# Mutating a minibinder against a bacterial phosphatase

The target is a bacterial protein-tyrosine-phosphatase.

Target sequence: MRFNNILIVCVGNICRSPMTEAIFKLHLQQAQSPIKVSSAGIGALIGHPADPFVNEILREQKGIDCSAHRARQLNKEMLAESELILVMENVHCKKIKRQFPAACGKVHLLGNWSNFEIPDPYKMPKQFFVDIYHLILQGVEEWQTKLT

Starting binder sequence: GRRRRRRRRRIRRRRRRFLSHLRQAKLILELLEQMLKDGEFKNNPEFKKYLKDFKYQYKRLKKYLKKLEKEEKKEEKKEKQ

The two are predicted to dock like this:
């Protein structure tokens, strides 16, 4: 595989995509992979940190501190720099392909290999975030297998 | 076959888990609606925005569960062919 950069995309860039980015970075680092991971939002809460539950769960489950994360708006330069763009829901795929047609062949669901979407946990209780953490972990692991 | 049955069971288990979340979200929504009626939050724009956002997420969770139900039934049909 010739992937140098993976871009993780959700809407706000405060819940699903920061969590995915952090998990993927850790797993790739542990595998001594040079692949870089970043994240952005289709409608980002620019400058906001990750949701507190994201940091709590990442700390508890993986020993990861994501308190430095700040949400950023998806743009064409980020898409152009990345060979693989992973989204949470099919509607995210459609939005990116419509707005940025040049990215069309690079956009896939995080849940592609087991055919699932990841629901938005924003405003939901912590246990909801825990359950989407497990979906995200499955997607990361399945993609990591394909990238090696 | 066997791979399709495992996929169907995963969808069903996932649906049950998120249905539990929907039930909990409904109870929270009822509490928030009662707080609005109790007067302390009646003219609080931040609370009203929070309630609006929570209602939106509740509707999205319902839609997600409907998708899982349809997918489970679709897999069941393929299993019987």
């Amino acid at each position: 595989m010739r992937f140098n950069n993976i871009l993780i995309v959700c809407v706000g860039n405060i819940c699903r995509s920061p969590m995915t980015e952090a998990i993927f970075k850790l797993h790739l680092q542990q595998a001594q992979s040079p692949i870089k991971v970043s994240s952005a939002g289709i409608g980002a809460l620019i400058g906001h940190p990750a949701d507190p539950f994201v940091n709590e769960i990442l700390r508890e489950q993986k020993g990861i501190d994501c308190s430095a994360h700040r949400a950023r708006q998806l743009n064409k330069e980020m898409l152009a720099e990345s060979e693989l763009i992973l989204v949470m829901e099919n509607v995210h795929c459609k939005k990116i392909k419509r707005q940025f047609p040049a990215a069309c062949g690079k956009v896939h669901l995080l849940g592609n290999w087991s055919n699932f979407e990841i629901p938005d946990p924003y405003k939901m209780p912590k246990q909801f975030f825990v359950d989407i953490y497990h979906l995200i972990l499955q997607g990361v692991e399945e993609w990591q297998t394909k990238l090696t | 076959g066997r791979r399709r049955r495992r996929r169907r069971r995963r969808i069903r288990r996932r649906r049950r888990r998120f249905l539990s979340h929907l039930r909990q979200a409904k109870l929270i929504l009822e509490l928030l609606e009662q707080m609005l009626k109790d007067g302390e939050f009646k003219n609080n724009p931040e609370f009203k925005k929070y309630l609006k956002d929570f209602k939106y997420q509740y509707k999205r969770l319902k839609k997600y569960l409907k998708k899982l139900e349809k997918e489970e039934k679709k897999e069941e049909k393929k299993e019987k062919q």

All structures and outcomes here are computed, and none has been measured experimentally.

## Mutant 1: Phe54→Tyr + Leu61→Phe + Tyr64→Leu

In the binder's third helix, Phe54 grazes target Lys123, Leu61 rests against target Phe128, and Tyr64 against target Pro119. The modelled interface deteriorates sharply, and the starting design stays. No reliable binding pose emerges, perhaps because the reshaped side chains no longer fit this nonpolar patch.

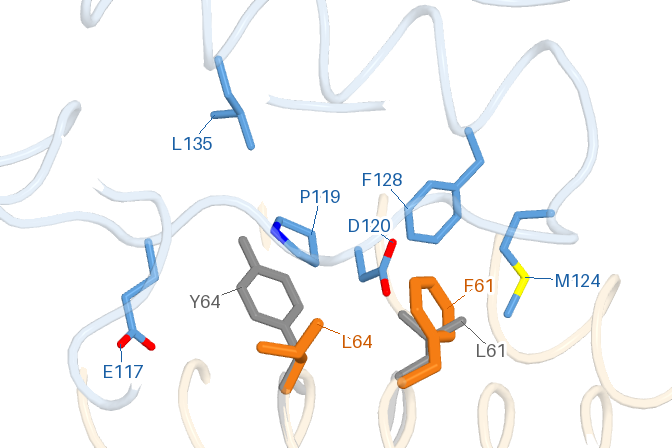
Tyr64→Leu and Leu61→Phe, overlaid on the earlier pose near target Pro119 and Phe128, with old side chains gray, new ones orange and target residues blue. In every panel, a dashed line is a polar contact in that particular model; the text goes by what most predictions agree on, which may be fewer bonds.

## Mutant 2: Phe18→Leu + Tyr58→Leu + Arg60→Tyr

Phe18, in the binder's first helix, nestles among target Pro119, Phe128, Asp131, Ile132 and Leu135. In the third helix, Tyr58 brushes target Met124, while Arg60 pairs with target Glu89 near the like-charged target Arg16. The combination is predicted to be strongly deleterious and is dropped. The binder cannot be placed confidently; leucine may underfill the space that held the Phe18 ring.

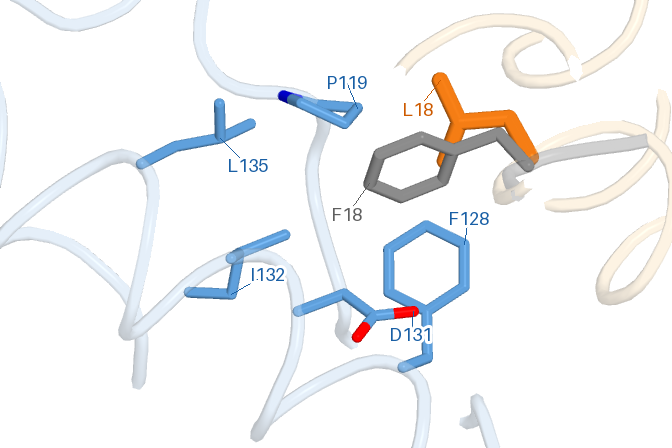
Phe18→Leu, overlaid on the earlier pose among target Pro119, Phe128, Asp131, Ile132 and Leu135.

## Mutant 3: Arg14→Gln + Gln57→Ser + Glu71→Gln

First-helix Arg14 lies against target Phe116 and Leu135. Third-helix Gln57 hydrogen-bonds to target Asp120 and touches Tyr122, while Glu71 grazes target Asn115. The modelled interface improves, making this the best design so far. Gln14 retains the Leu135 contact, and Ser57 and Gln71 hydrogen-bond to the target backbone at Tyr122 and Asn115, respectively. These bonds plausibly anchor the helix along the target's loop.

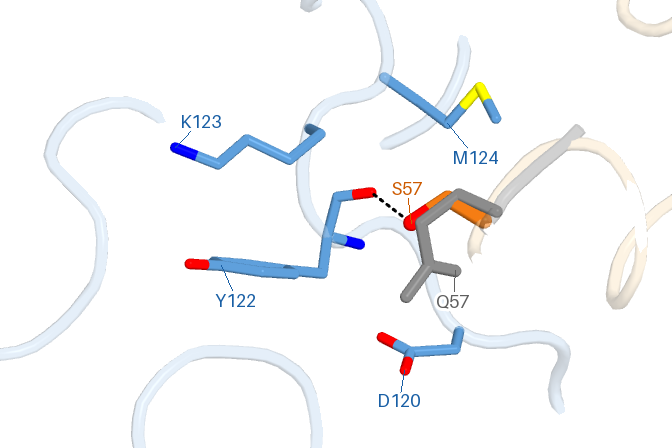
Gln57→Ser beside target Asp120, Tyr122, Lys123 and Met124.

## Mutant 4: Arg17→Tyr + Asp53→Pro + Gln71→Lys

First-helix Arg17 leans on target Asp131, third-helix Asp53 contacts target Tyr122 and Lys123, and Gln71 bonds to the target's Asn115 backbone. This set is predicted to diminish binding greatly and is discarded. The pose becomes uncertain. Proline is a natural suspect, since it lacks the backbone NH that helices use for hydrogen bonding.

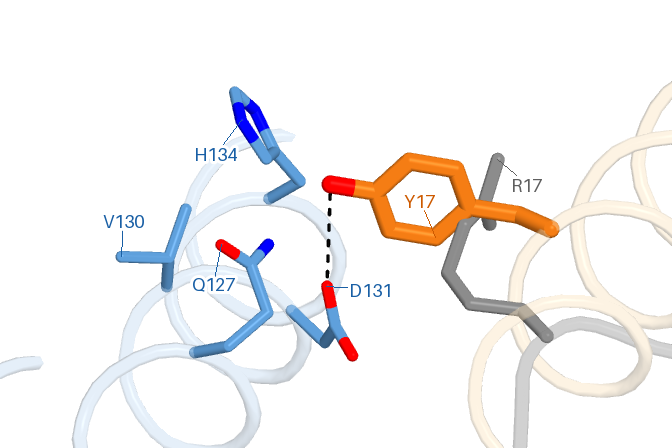
Arg17→Tyr near target Gln127, Val130, Asp131 and His134.

## Mutant 5: Asp53→Glu + Leu65→Val + Lys67→Arg

Along the third helix, Asp53 touches target Tyr122 and Lys123, Leu65 has no lasting target contact, and Lys67 forms a salt bridge with target Glu117. The mutations are predicted to boost binding, and all three are kept. Glu53 forms a salt bridge with Lys123, Arg67 pairs with both Glu117 and target Glu89, and binder Tyr64 gains a hydrogen bond to the Glu117 backbone. Glutamate's longer reach and arginine's broad charged tip probably ease charge pairing.

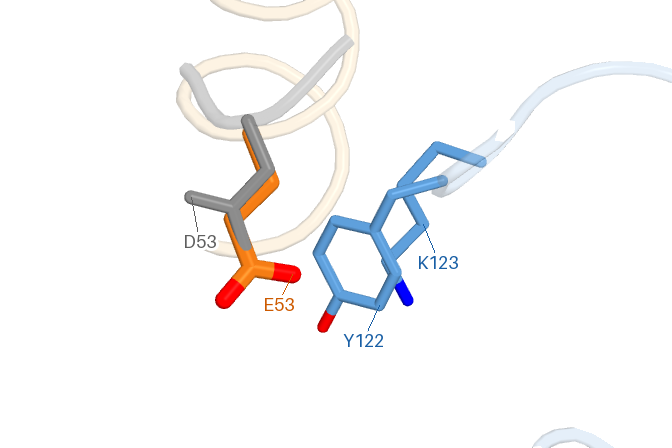
Asp53→Glu beside target Tyr122 and Lys123.

## Mutant 6: Arg10→Asn + Gln14→Ile + Ala25→Met

In the first helix, Arg10 hydrogen-bonds to the target's Ser114 backbone, Gln14 touches target Leu135, and Ala25 meets target Met124. The modelled interface deteriorates, so mutant 5 remains the best design so far. Ile14 adds contact with target Phe116, but Asn10 only skims the surface, and binder Tyr50 and Ser57 lose their holds on target Lys123 and Tyr122. Those losses may outweigh the new contacts.

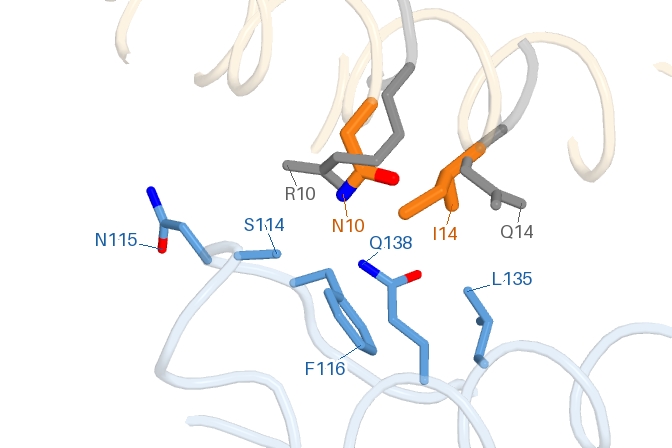
Arg10→Asn and Gln14→Ile near target Ser114, Phe116, Leu135 and Gln138.

## Mutant 7: Arg17→Ile + Ile28→Lys + Glu69→Lys

Arg17 rests on target Asp131, while first-helix Ile28 and third-helix Glu69 make no steady target contact. The trio is predicted to be beneficial and becomes the best design so far. Ile17 still touches Asp131, so that contact needs no positive charge, and binder Arg10 gains a hydrogen bond to target Ser114. Neither lysine engages the target, and the contacts do not clearly explain the gain.

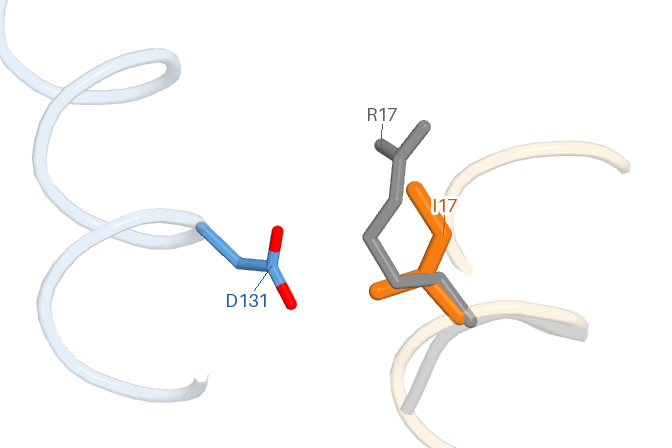
Arg17→Ile beside target Asp131.

## Mutant 8: Phe18→Tyr + Glu53→Phe + Leu61→Gln

Phe18 occupies its largely nonpolar pocket, Glu53 pairs with target Lys123, and Leu61 contacts target Met124 and Phe128. Predicted binding diminishes steeply, and the mutant is set aside. No dependable pose remains. Placing polar groups at two greasy contacts may be costly, as may removing the salt bridge.

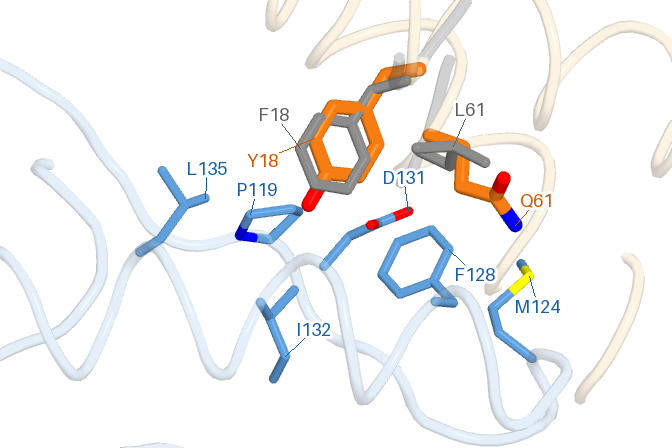
Phe18→Tyr and Leu61→Gln, overlaid on the earlier pose near target Pro119, Met124, Phe128 and Ile132.

## Mutant 9: Leu19→Gly + Asn44→Asp + Lys80→Leu

These binder residues lie in the first helix, a loop and the third helix, respectively, all without steady target contacts. The changes are predicted to be neutral and are not kept. The replacements also stay clear of the target, which probably explains the indifference.

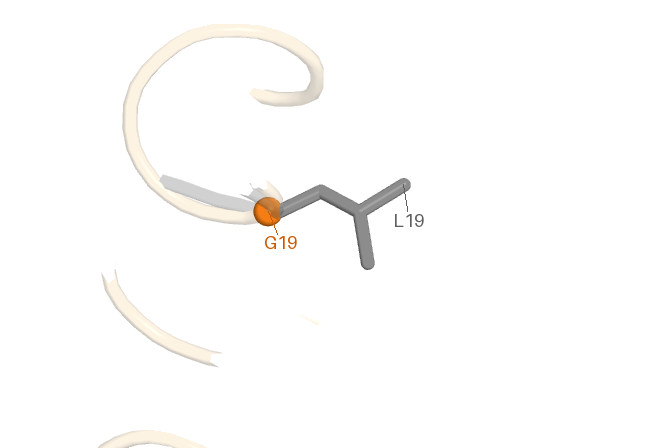
Leu19→Gly, with no target residue close enough to draw.

## Mutant 10: Arg7→Gln + Lys49→Gln + Lys59→Gln

Neither first-helix Arg7 nor third-helix Lys49 and Lys59 contacts the target consistently. The modelled interface is about as good as before, so mutant 7 stays. Gln7 hydrogen-bonds to the target's Ser114 backbone while binder Arg10 loses its bond to that residue, apparently an even trade.

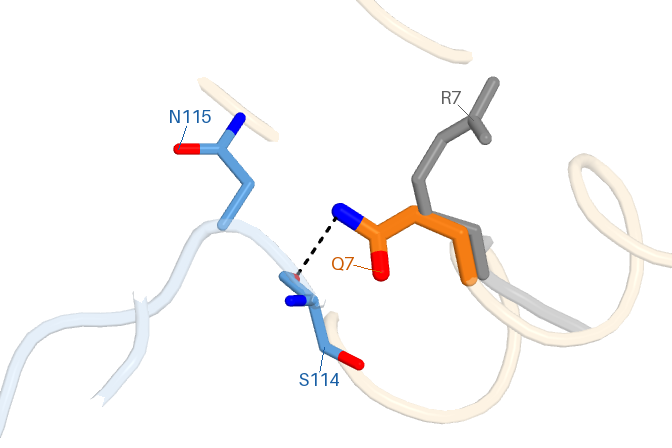
Arg7→Gln near target Ser114 and Asn115.

## Mutant 11: Gln14→Asn + His21→Arg + Phe54→Asp

Gln14 touches target Leu135, and Phe54 grazes target Lys123. First-helix His21 lies against target Gln127 and Phe128 and hydrogen-bonds to Asp131. The result is predicted to be severely deleterious and is dropped. The model finds no convincing pose. Arginine may not reproduce histidine's compact fit, and a charge replacing Phe54 could disturb the binder's own packing.

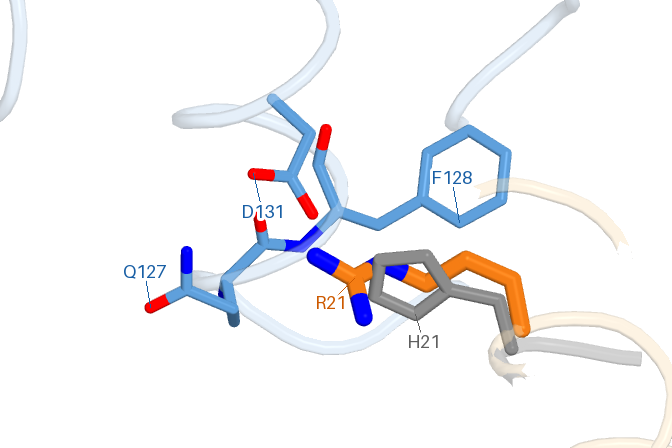
His21→Arg, overlaid on the earlier pose beside target Gln127, Phe128 and Asp131.

## Mutant 12: Phe54→Tyr + Leu61→Glu + Tyr64→Met

Phe54 skims target Lys123, and Leu61 sits against target Met124 and Phe128. Tyr64 covers target Glu117 and Pro119 and bonds to the Glu117 backbone. The modelled interface deteriorates drastically, leaving mutant 7 in place. The pose is unresolved, plausibly because glutamate suits the nonpolar patch poorly and methionine lacks tyrosine's ring and hydroxyl.

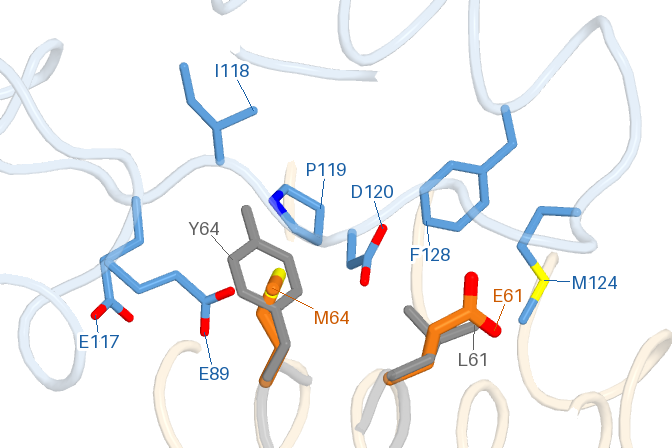
Tyr64→Met and Leu61→Glu, overlaid on the earlier pose near target Glu117, Pro119, Met124 and Phe128.

## Mutant 13: Ser57→Arg + Lys59→Asn + Tyr64→Phe

Ser57 and Tyr64 hydrogen-bond to the target backbone at Tyr122 and Glu117, while Lys59 has no steady partner. These mutations are predicted to diminish binding substantially and are discarded. Phe64 still covers target Glu117 and Pro119, and Arg57 touches target Lys123, but both backbone bonds vanish, along with binder Glu53's salt bridge. Ring packing alone seems insufficient to hold this helix firmly.

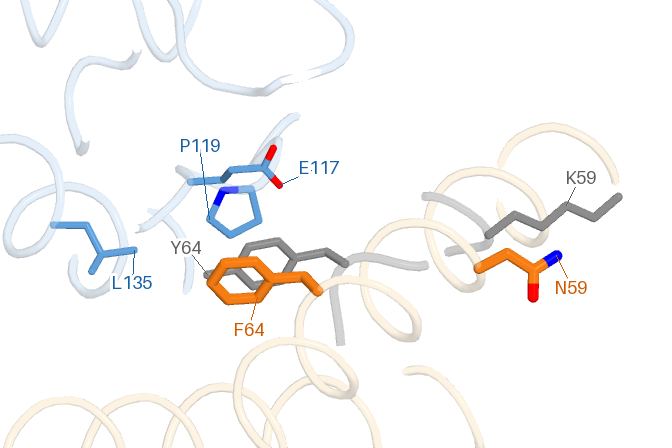
Tyr64→Phe and Lys59→Asn, with target Glu117, Pro119 and Leu135.

## Mutant 14: Phe54→Leu + Tyr58→Phe + Arg60→Ser

Phe54 and Tyr58 lightly touch target Lys123 and Met124, respectively, and Arg60 now forms a salt bridge with target Asp120. The set is predicted to be deleterious and is not kept. The light contacts persist, but Ser60 scarcely reaches Asp120, and binder Arg10 loses its bond to target Ser114. The missing salt bridge is a likely contributor.

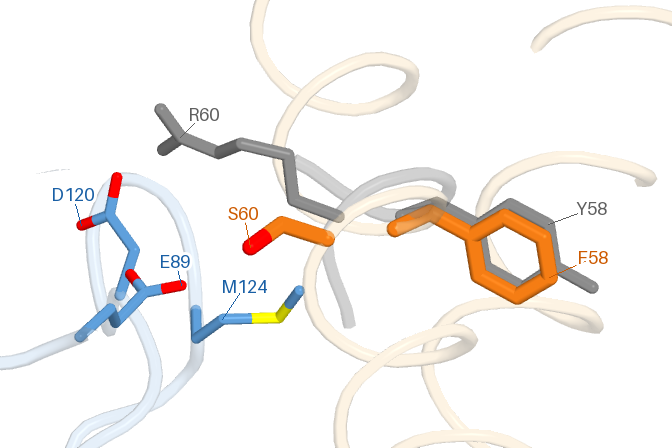
Arg60→Ser and Tyr58→Phe near target Glu89, Asp120 and Met124.

## Mutant 15: Glu53→Asp + Phe54→Tyr + Leu61→Lys

Glu53 pairs with target Lys123, which Phe54 brushes, and Leu61 meets target Met124 and Phe128. Predicted binding falls sharply, so mutant 7 again stays. No trustworthy pose is found. Every Leu61 replacement, whether aromatic, polar or charged, has accompanied this result, suggesting that both shape and hydrophobicity matter there.

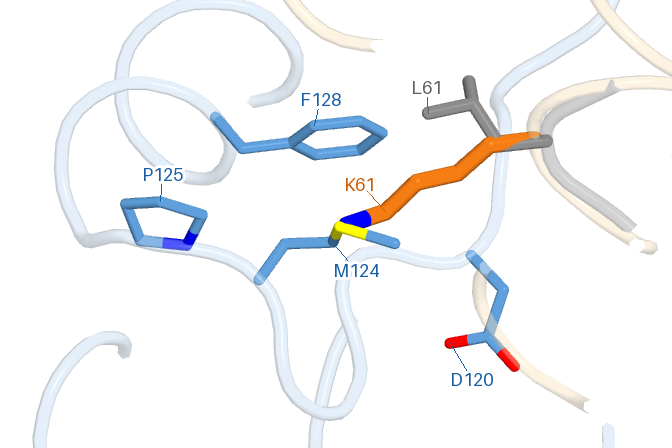
Leu61→Lys, overlaid on the earlier pose near target Asp120, Met124, Pro125 and Phe128.

## Mutant 16: Ala25→Ile + Tyr64→Leu + Gln71→Glu

Ala25 touches target Met124, while Tyr64 and Gln71 hydrogen-bond to the target backbone at Glu117 and Asn115. The modelled interface deteriorates greatly, and the mutant is dropped. Ile25 still meets Met124, but Leu64 retains only target Pro119, Glu71 disengages, and binder Arg67 loses target Glu89. Neither Leu64 nor Glu71 can donate a side-chain hydrogen bond, which probably loosens the grip on the loop.

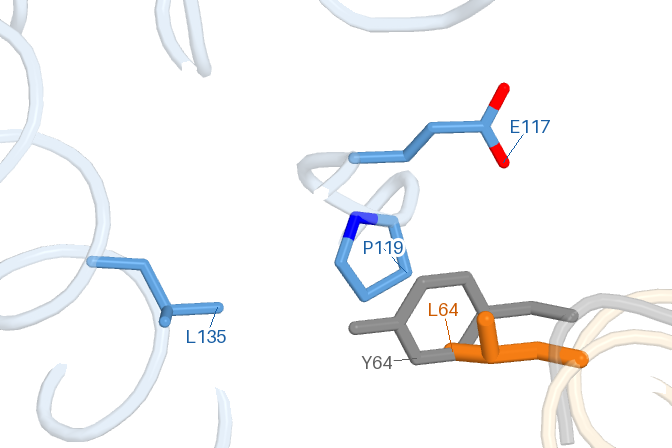
Tyr64→Leu beside target Glu117, Pro119 and Leu135.

## What the predictions favor

The best design overall is mutant 7, which also carries the mutations of mutants 3 and 5. Its modelled interface is confident and far better than the starting one.

Final binder sequence: GRRRRRRRRRIRRQRRIFLSHLRQAKLKLELLEQMLKDGEFKNNPEFKKYLKEFKYSYKRLKKYVKRLKKQEKKEEKKEKQ

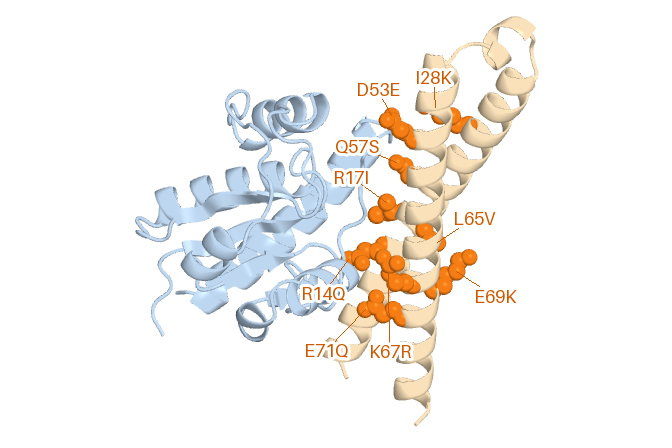
The final complex, with the target pale blue, the binder pale orange and side chains that differ from the start as orange spheres.

Because mutations always came in threes, individual preferences are inferences. The predictions favor a nonpolar center, with binder Phe18 among target Pro119, Phe128, Ile132 and Leu135, and binder Leu61 against target Met124 and Phe128. Alongside, binder His21 combines packing with a hydrogen bond to target Asp131.

Along the target's loop, they favor hydrogen-bonding side chains: binder Ser57, Tyr64 and Gln71 reach the backbone of target Tyr122, Glu117 and Asn115, and binder Arg10 reaches target Ser114. Complementary charges complete the interface, with binder Glu53 facing target Lys123, binder Arg60 facing target Asp120, and binder Arg67 facing target Glu89 and Glu117.

The predictions disfavor reshaping Phe18 or Leu61, adding polarity to that center, removing Tyr64's hydroxyl, putting a bulky side chain at binder position 57, or placing proline within the contacting helix.